User: The target is a DUF3297 family protein from Roseateles, or possibly one domain of it: MTEASNKPALPDHLSIDPRSPHHVAAVFEHDIGILFNGKERVDVEEYCISEGWVKVPAGRTVDRKGRPLLMKLKGKVEAFYK

The starting binder is a nanobody: QVQLQESGGGSVQAGGSLRLSCVASGSSVIIFLADWYRQAPGKQRELVAGIKLFGGTDYGDFVKGRFTISRDNAKNTVYLQMDSLKPEDTAVYYCAAHIYSADEPPALYWGHGTQVTVSS

Modelled complex:
Amino acid sequence: MTEASNKPALPDHLSIDPRSPHHVAAVFEHDIGILFNGKERVDVEEYCISEGWVKVPAGRTVDRKGRPLLMKLKGKVEAFYK
Amino acid sequence: QVQLQESGGGSVQAGGSLRLSCVASGSSVIIFLADWYRQAPGKQRELVAGIKLFGGTDYGDFVKGRFTISRDNAKNTVYLQMDSLKPEDTAVYYCAAHIYSADEPPALYWGHGTQVTVSS
């Protein structure tokens, strides 16, 4: 039993995009951190822990026009609430 | 319909403080990146501060620690705390954000701007 149970468990596969089947809106009400190969990344748009990858913008973090090219980086992924 | 709305602008004497707010409204919105820009008459718009969903921040060189950007994800709100204001900070401040939503593809949105006036 956890007294801080208003935070759902962070899923294995998570996308920031509400149109994705991997979007879990409740987790984004909290501050989340993502580690990739032991280092925190702030540009992650999607991750999968069991498959070991993150999707991040290629080049600049986010196009001001809202259309980043995403690239998949393979490695160890950890997610946590801050 | 996704919209951004700024508030908190006004007039203050040099050395004073203001707190700007930028609220995103819409269906299931996620603010991935939000920036504050400013534009004084006859000048180009310049970046003041930016913040990402997962906490990365950056600031324009002229800020020199006087302003702090923050966010409240539960309220879909981004804040700019402006301290030690100088007359040179006088400008219209705009919120711009890259927003994901349930109803629209991700896009860049702009608020209408809020006037900040700093008198000596």
């Amino acid at each position: 039993m956890t007294e801080a149970s208003n935070k759902p468990a962070l899923p294995d596969h998570l996308s920031i995009d509400p149109r994705s089947p991997h979007h879990v809106a409740a987790v984004f009400e909290h501050d989340i951190g993502i580690l990739f190969n032991g280092k925190e990344r702030v540009d992650v748009e999607e991750y999968c822990i069991s498959e070991g990858w993150v999707k991040v913008p290629a080049g600049r973090t986010v196009d001001r026009k809202g259309r980043p090219l995403l690239m998949k980086l393979k490695g160890k992924v950890e997610a946590f609430y801050k | 319909q996704v919209q951004l709305q700024e508030s908190g602008g006004g007039s203050v004497q040099a050395g004073g403080s203001l707190r700007l707010s930028c609220v995103a409204s819409g269906s299931s919105v996620i603010i991935f990146l939000a920036d504050w820009y400013r534009q004084a008459p006859g000048k180009q718009r310049e970046l003041v501060a930016g913040i990402k969903l997962f906490g990365g921040t950056d600031y324009g060189d002229f800020v020199k620690g006087r302003f702090t950007i923050s966010r409240d994800n539960a309220k879909n709100t981004v804040y700019l705390q402006m301290d030690s204001l100088k007359p040179e900070d006088t400008a219209v401040y705009y919120c711009a954000a890259h927003i994901y939503s349930a109803d629209e593809p991700p896009a860049l949105y702009w608020g209408h701007g809020t006037q900040v006036t700093v008198s000596s």

Where do they meet?

Advisor: The nanobody's CDR loops cover a greasy target patch around I16, P18 and F28, the acidic D43 and E45, and a basic loop containing R64. Numbering runs sequentially along each chain, without an antibody scheme. Nothing here is measured: structures and binding effects all come from computation. Each mutant is compared with the reference, the best design so far.

User: What do F32Y in CDR1 and K52Y in CDR2 do?

Advisor: Predicted affinity rises, and this mutant becomes the reference. Y32 keeps phenylalanine's contacts with the target's I16, D43 and E45, adds P57 and hydrogen bonds to the D43 backbone. Y52 reaches target D43 as well as V42. Either tyrosine could be responsible.

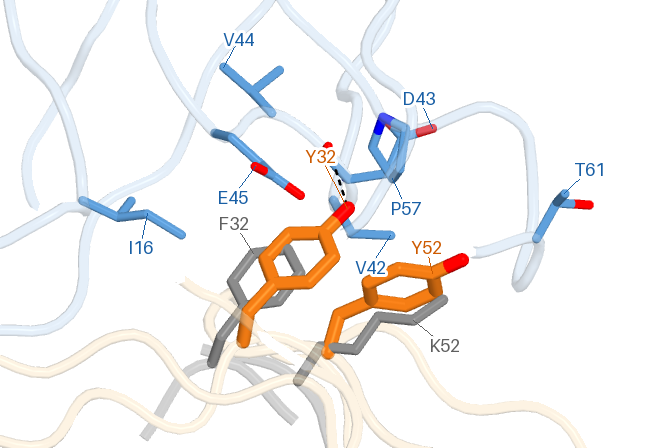
F32Y and K52Y near target V42, D43 and P57, with old side chains gray, new ones orange and target residues blue. Only one of the repeated predictions is pictured each time, with dashes for its possible hydrogen bonds; a bond that most other predictions lack is treated as absent in the text.

User: And I30L, L33Y, S101K and P105V?

Advisor: They bring a large predicted loss, with no reliable binding pose. In the reference, I30 rests on the target's P18 and F28, L33 on R60 and P105 on R19. Lysine at 101 might be repelled by that same R19, but the cause cannot be singled out.

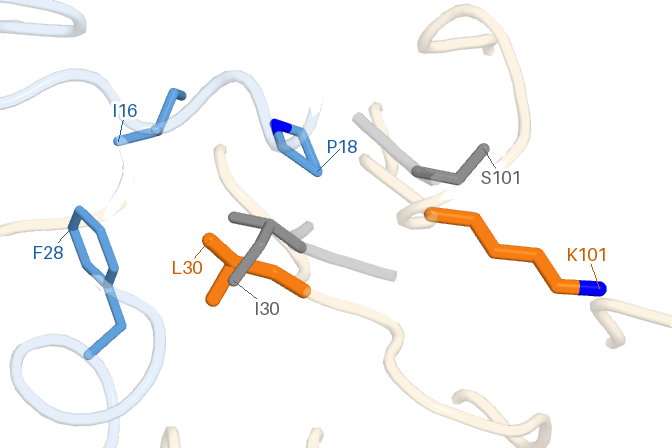
I30L and S101K with target I16, P18 and F28.

User: How about I30G with Y100N?

Advisor: Predicted affinity falls sharply, and the complex cannot be modelled with confidence. Glycine removes the side chain covering target P18 and F28. Asparagine replaces a ring that lies against target I16 and D17 and hydrogen bonds to E45. Both plausibly leave gaps.

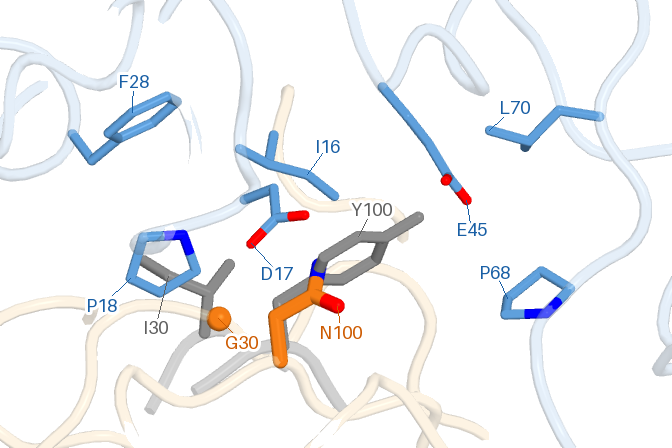
Y100N and I30G with target I16, P18, F28 and E45.

User: What about H98F in CDR3?

Advisor: It is computed to be favorable and joins the reference. The histidine only grazes the target's R60, V62 and P68, whereas phenylalanine lies against R67. A less polar side chain may sit better along the hydrocarbon portions of this loop.

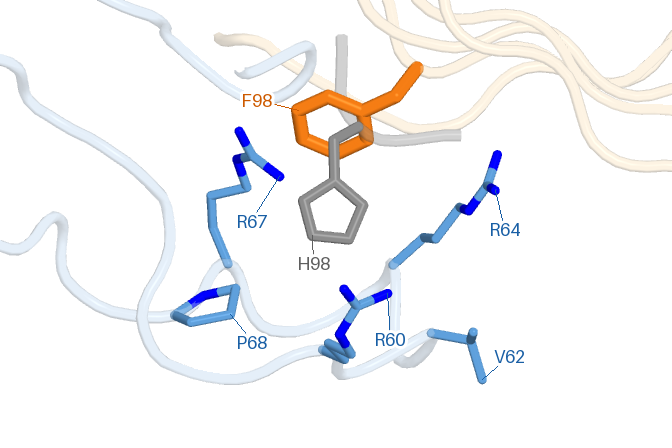
H98F with target V62, R67 and P68.

User: Next, L33P, G55D, S101E and A102R?

Advisor: This set is predicted to be severely damaging, and no dependable pose emerges. The original residues make little contact in this reference, so lost packing explains little. Proline may distort the backbone at 33, or the CDR2 turn may need glycine's flexibility.

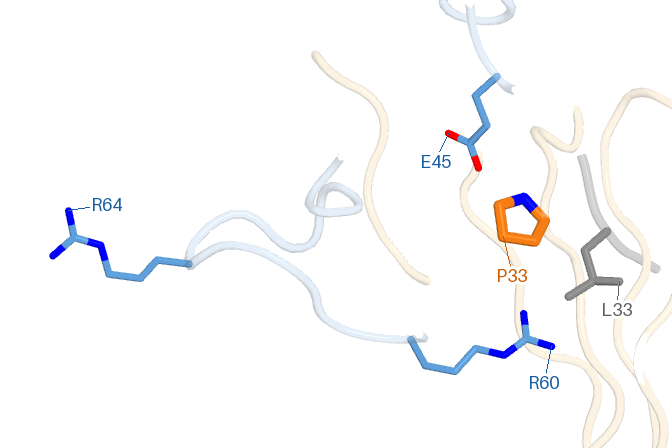
L33P with target E45, R60 and R64.

User: What happens with D35A, Y100I, E104H and P105L?

Advisor: The predicted loss is large, leaving the binder's placement uncertain. Y100 hydrogen bonds to the target's E45 and R67 here, which isoleucine's side chain cannot do. The other positions contribute little beyond E104's backbone bond to target R19, so the tyrosine is the likeliest suspect.

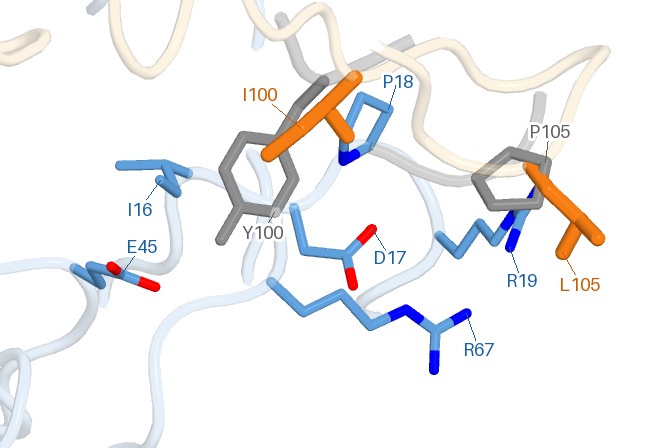
Y100I and P105L with target R19, E45 and R67.

User: And Y32R alone?

Advisor: It is computed to be unfavorable. Arginine forms a salt bridge with target E45 and still touches I16, but gives up the packing and backbone hydrogen bond at D43. A broad ring apparently serves this spot better than a complementary charge.

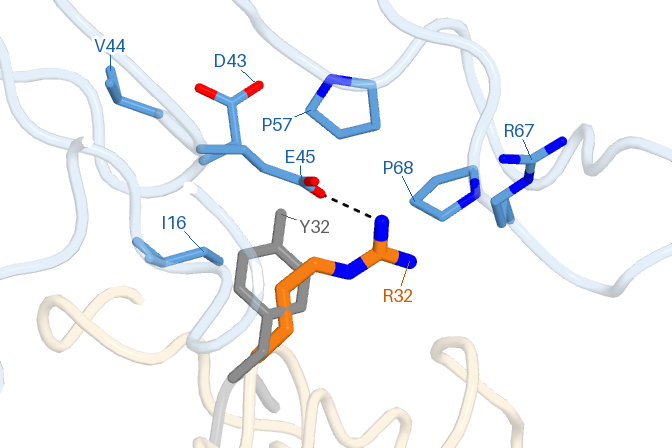
Y32R with target I16, D43 and E45.

User: What does F54Y in CDR2 do?

Advisor: Predicted affinity falls. F54 nestles among the target's I16, F28, I32, I34 and V44. Tyrosine hydrogen bonds to the V44 backbone and touches V42, but loses I16, F28 and I34. The hydroxyl seems to pull the ring out of its hydrophobic seat.

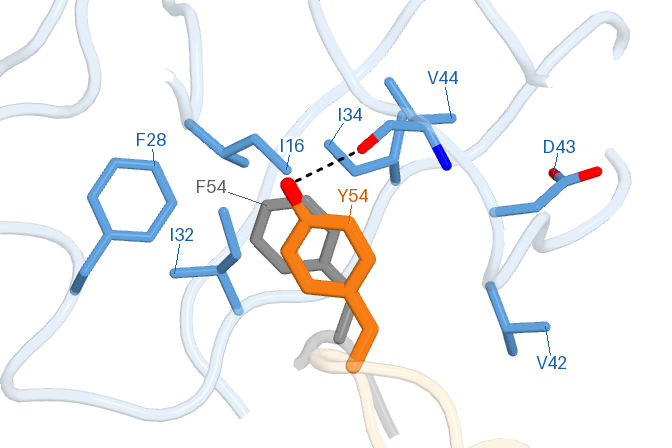
F54Y with target I16, F28, I32, I34 and V44.

User: What about I30L and P105V by themselves?

Advisor: The pair gives a predicted loss. Leucine keeps target F28 but trades P18 and H23 for I16, while position 105 skims R19 either way. Isoleucine's branching probably fits better. The earlier mutant containing this pair fared much worse, suggesting that L33Y or S101K added harm.

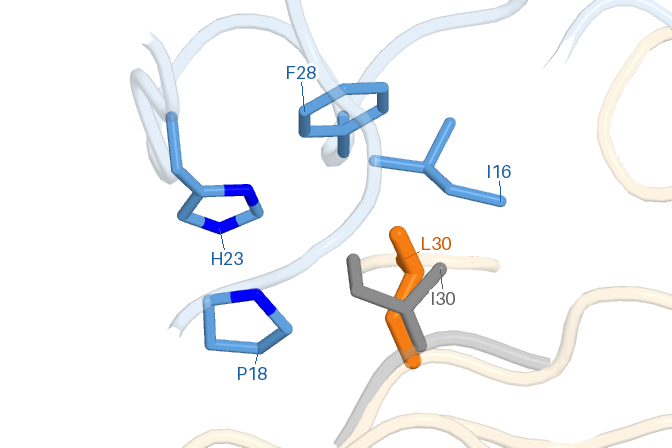
I30L with target I16, P18, H23 and F28.

User: And D58K, A102L, E104G and L108G?

Advisor: Together they are predicted to be advantageous, and all enter the reference. L102 covers target P18 and R19, which alanine only brushes, and G104 keeps the backbone bond to R19. G108 and the binder's P106 gain backbone hydrogen bonds to target R64 and G66, respectively, perhaps because glycine lets CDR3 settle closer. K58 sits near the like-charged target R60, so not every replacement necessarily helps.

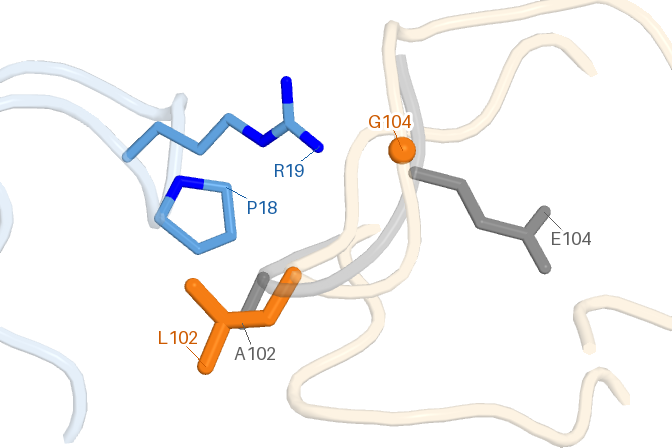
A102L and E104G with target P18 and R19.

User: How do L33F, L53K, F54M and Y109D fare?

Advisor: They are computed to be strongly unfavorable, without a credible pose. L53K puts a charge where leucine covers target I16 and F28, and F54M removes the ring from the adjoining pocket. Both could spoil the hydrophobic contact, though the other replacements may contribute.

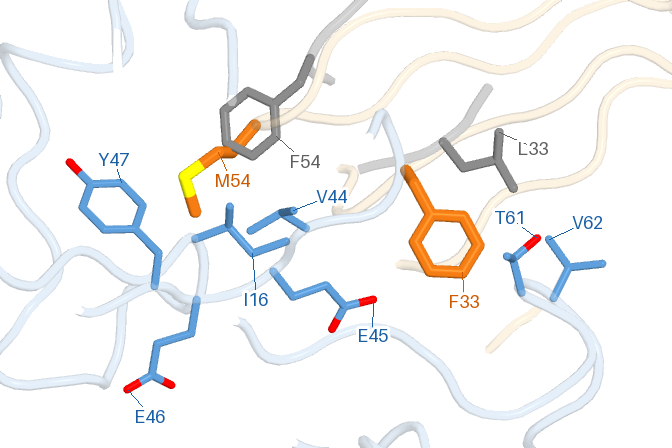
F54M and L33F with target I16, V44 and V62.

User: What about F98L with Y100S?

Advisor: Predicted affinity falls steeply, and no convincing complex forms. Leucine keeps the hydrophobic character of F98, which meets target V62, R64 and P68. Serine is far too short to fill Y100's place across target I16, D17 and E45, making it the more probable cause.

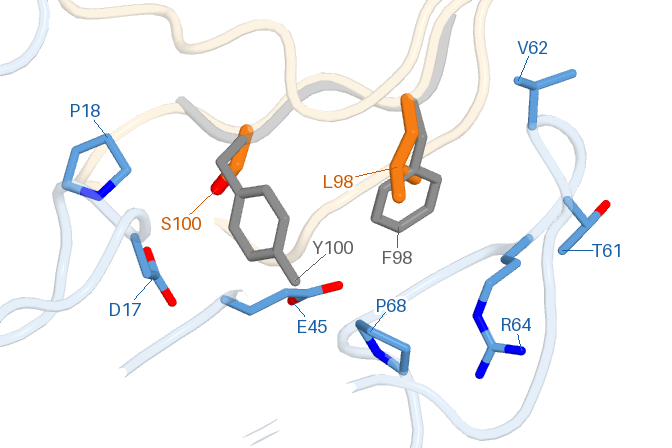
Y100S and F98L laid onto the reference pose, with target D17, E45, V62 and P68.

User: And Y100T alone?

Advisor: This is a large predicted loss. Threonine still touches target I16 and D17 and hydrogen bonds to the I16 backbone, but no longer reaches E45. This isolates position 100 and suggests that tyrosine's ring and distant hydroxyl matter, consistent with the asparagine, isoleucine and serine mutants.

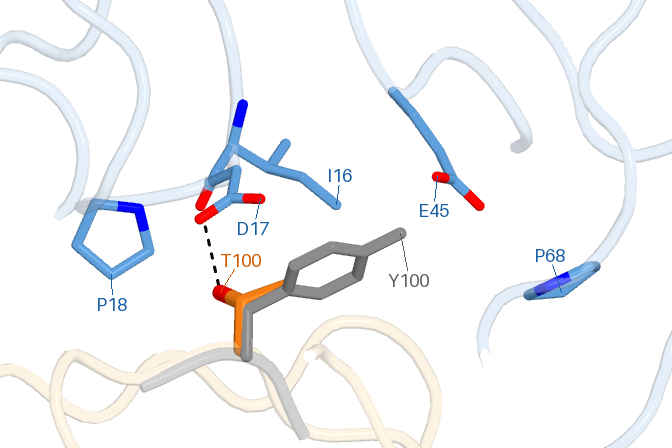
Y100T with target I16, D17 and E45.

User: What comes of Y32F, Y52W, F98V and G108L?

Advisor: They are predicted to be tolerated, with no clear change, so the reference stays. F32 loses the hydrogen bond to target D43 but adds V44, and W52 adds P57. V98 retains only target P68, while L108 picks up V62 and moves its backbone bond from R64 to G66. Gains may offset losses.

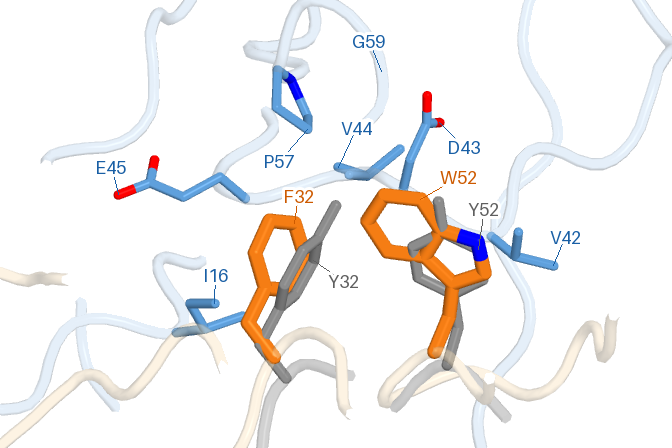
Y32F and Y52W with target V42, D43, V44 and P57.

User: And L33Q, G55S, G56N and L102V?

Advisor: Predicted affinity falls a long way. Glutamine abandons leucine's contacts with target R60 and V62, valine loses R19, and the binder's Y32 slips off target D43 and P57. Although N56 gains target V42, replacing both glycines may strain CDR2.

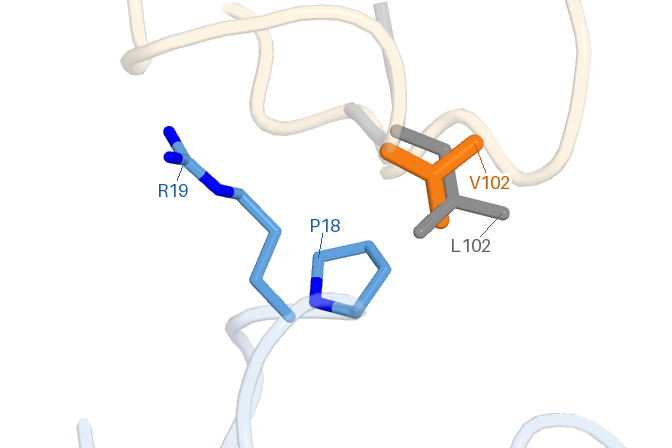
L102V with target P18 and R19.

User: What does L102E do?

Advisor: Predicted affinity is essentially unchanged, and the reference keeps leucine. Glutamate makes only glancing contact with target P18 and R19. Leucine's packing there therefore seems dispensable, unless attraction to R19 compensates.

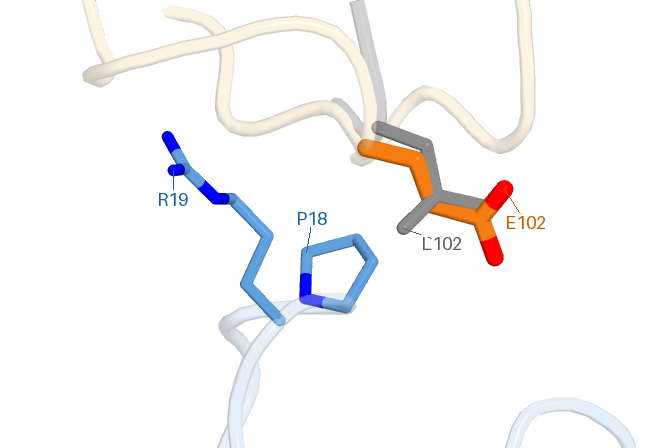
L102E with target P18 and R19.

User: How about F98E?

Advisor: It is predicted to be damaging. Glutamate loses the target's V62, R64 and P68 and finds no lasting partner despite the nearby arginines. The binder's D35 also loses its salt bridge to target R60. Nonpolar contact appears more useful here than charge.

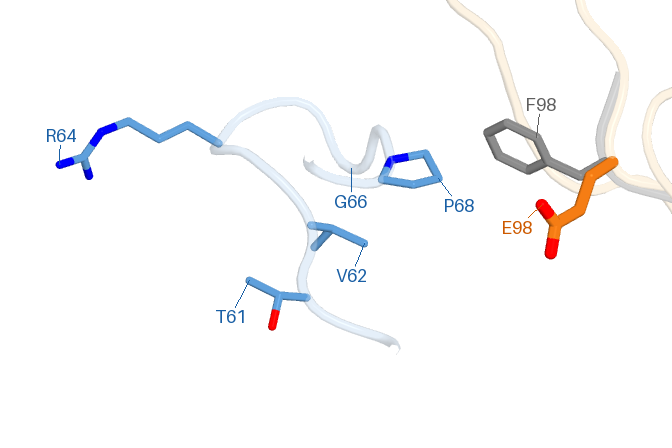
F98E with target V62, R64 and P68.

User: And P105W?

Advisor: The result is a predicted loss. Tryptophan reaches target R67, where proline only skims R19 and G66. However, the binder's L33 loses target R60 and V62, and the D35 salt bridge disappears, so the bulk may displace the target loop.

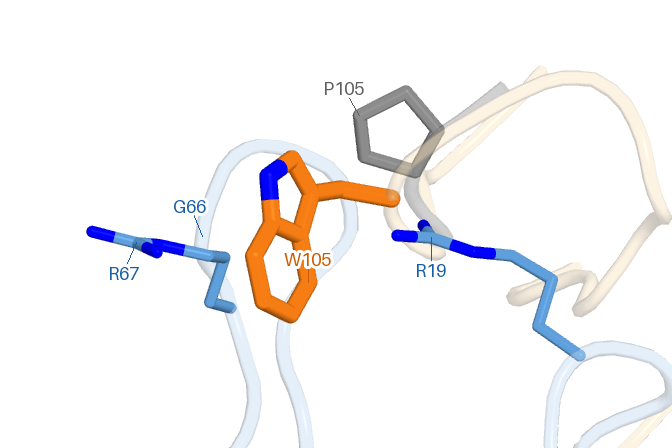
P105W with target R19, G66 and R67.

User: What about S28T, G56S, S101G and L102R?

Advisor: They are computed to be highly unfavorable. T28 keeps target P18, S56 gains V42, G101 stays peripheral and R102 loosens from P18 and R19. These modest shifts don't explain so large a drop, though repulsion from target R19 or altered loop flexibility might contribute.

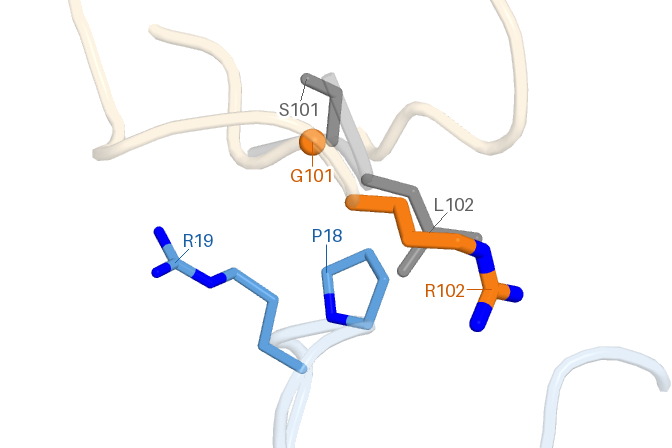
L102R and S101G with target P18 and R19.

User: Which design comes out best?

Advisor: The one carrying F32Y, K52Y, D58K, H98F, A102L, E104G and L108G, with a confidently modelled interface and a large predicted gain over the start: QVQLQESGGGSVQAGGSLRLSCVASGSSVIIYLADWYRQAPGKQRELVAGIYLFGGTKYGDFVKGRFTISRDNAKNTVYLQMDSLKPEDTAVYYCAAFIYSLDGPPAGYWGHGTQVTVSS

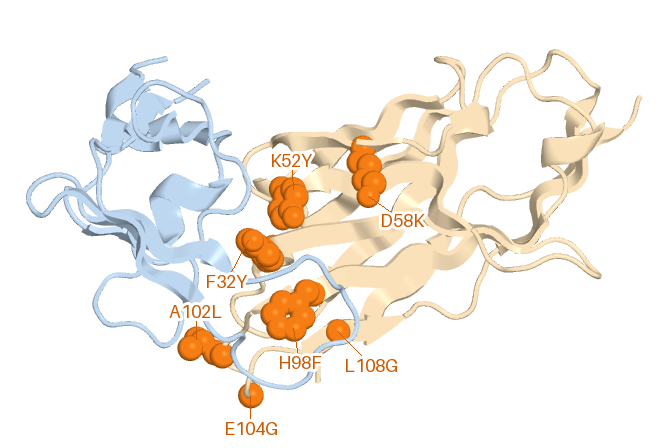
The final complex, with the target pale blue, the binder pale orange and side chains that differ from the start as orange spheres.

User: So what does this target want from a binder?

Advisor: The predictions favor hydrophobic cover for its I16 and F28 patch, supplied by the binder's I30, L53 and especially F54. They favor tyrosine at binder position 100, reaching target E45, and aromatic rings at 32 and 52 beside target D43. Along the target's basic loop, they favor nonpolar side chains at binder positions 33 and 98 and a CDR3 backbone close enough to hydrogen bond. Binder position 102 accepts leucine or glutamate.

They argue against shrinking Y100, adding a hydroxyl at 54, or placing arginine at 32, glutamate at 98 or tryptophan at 105. Replacing the CDR2 glycines also looks risky, though that is seen only in combinations. A new hydrogen bond or salt bridge does not appear to repay the loss of well-fitted packing.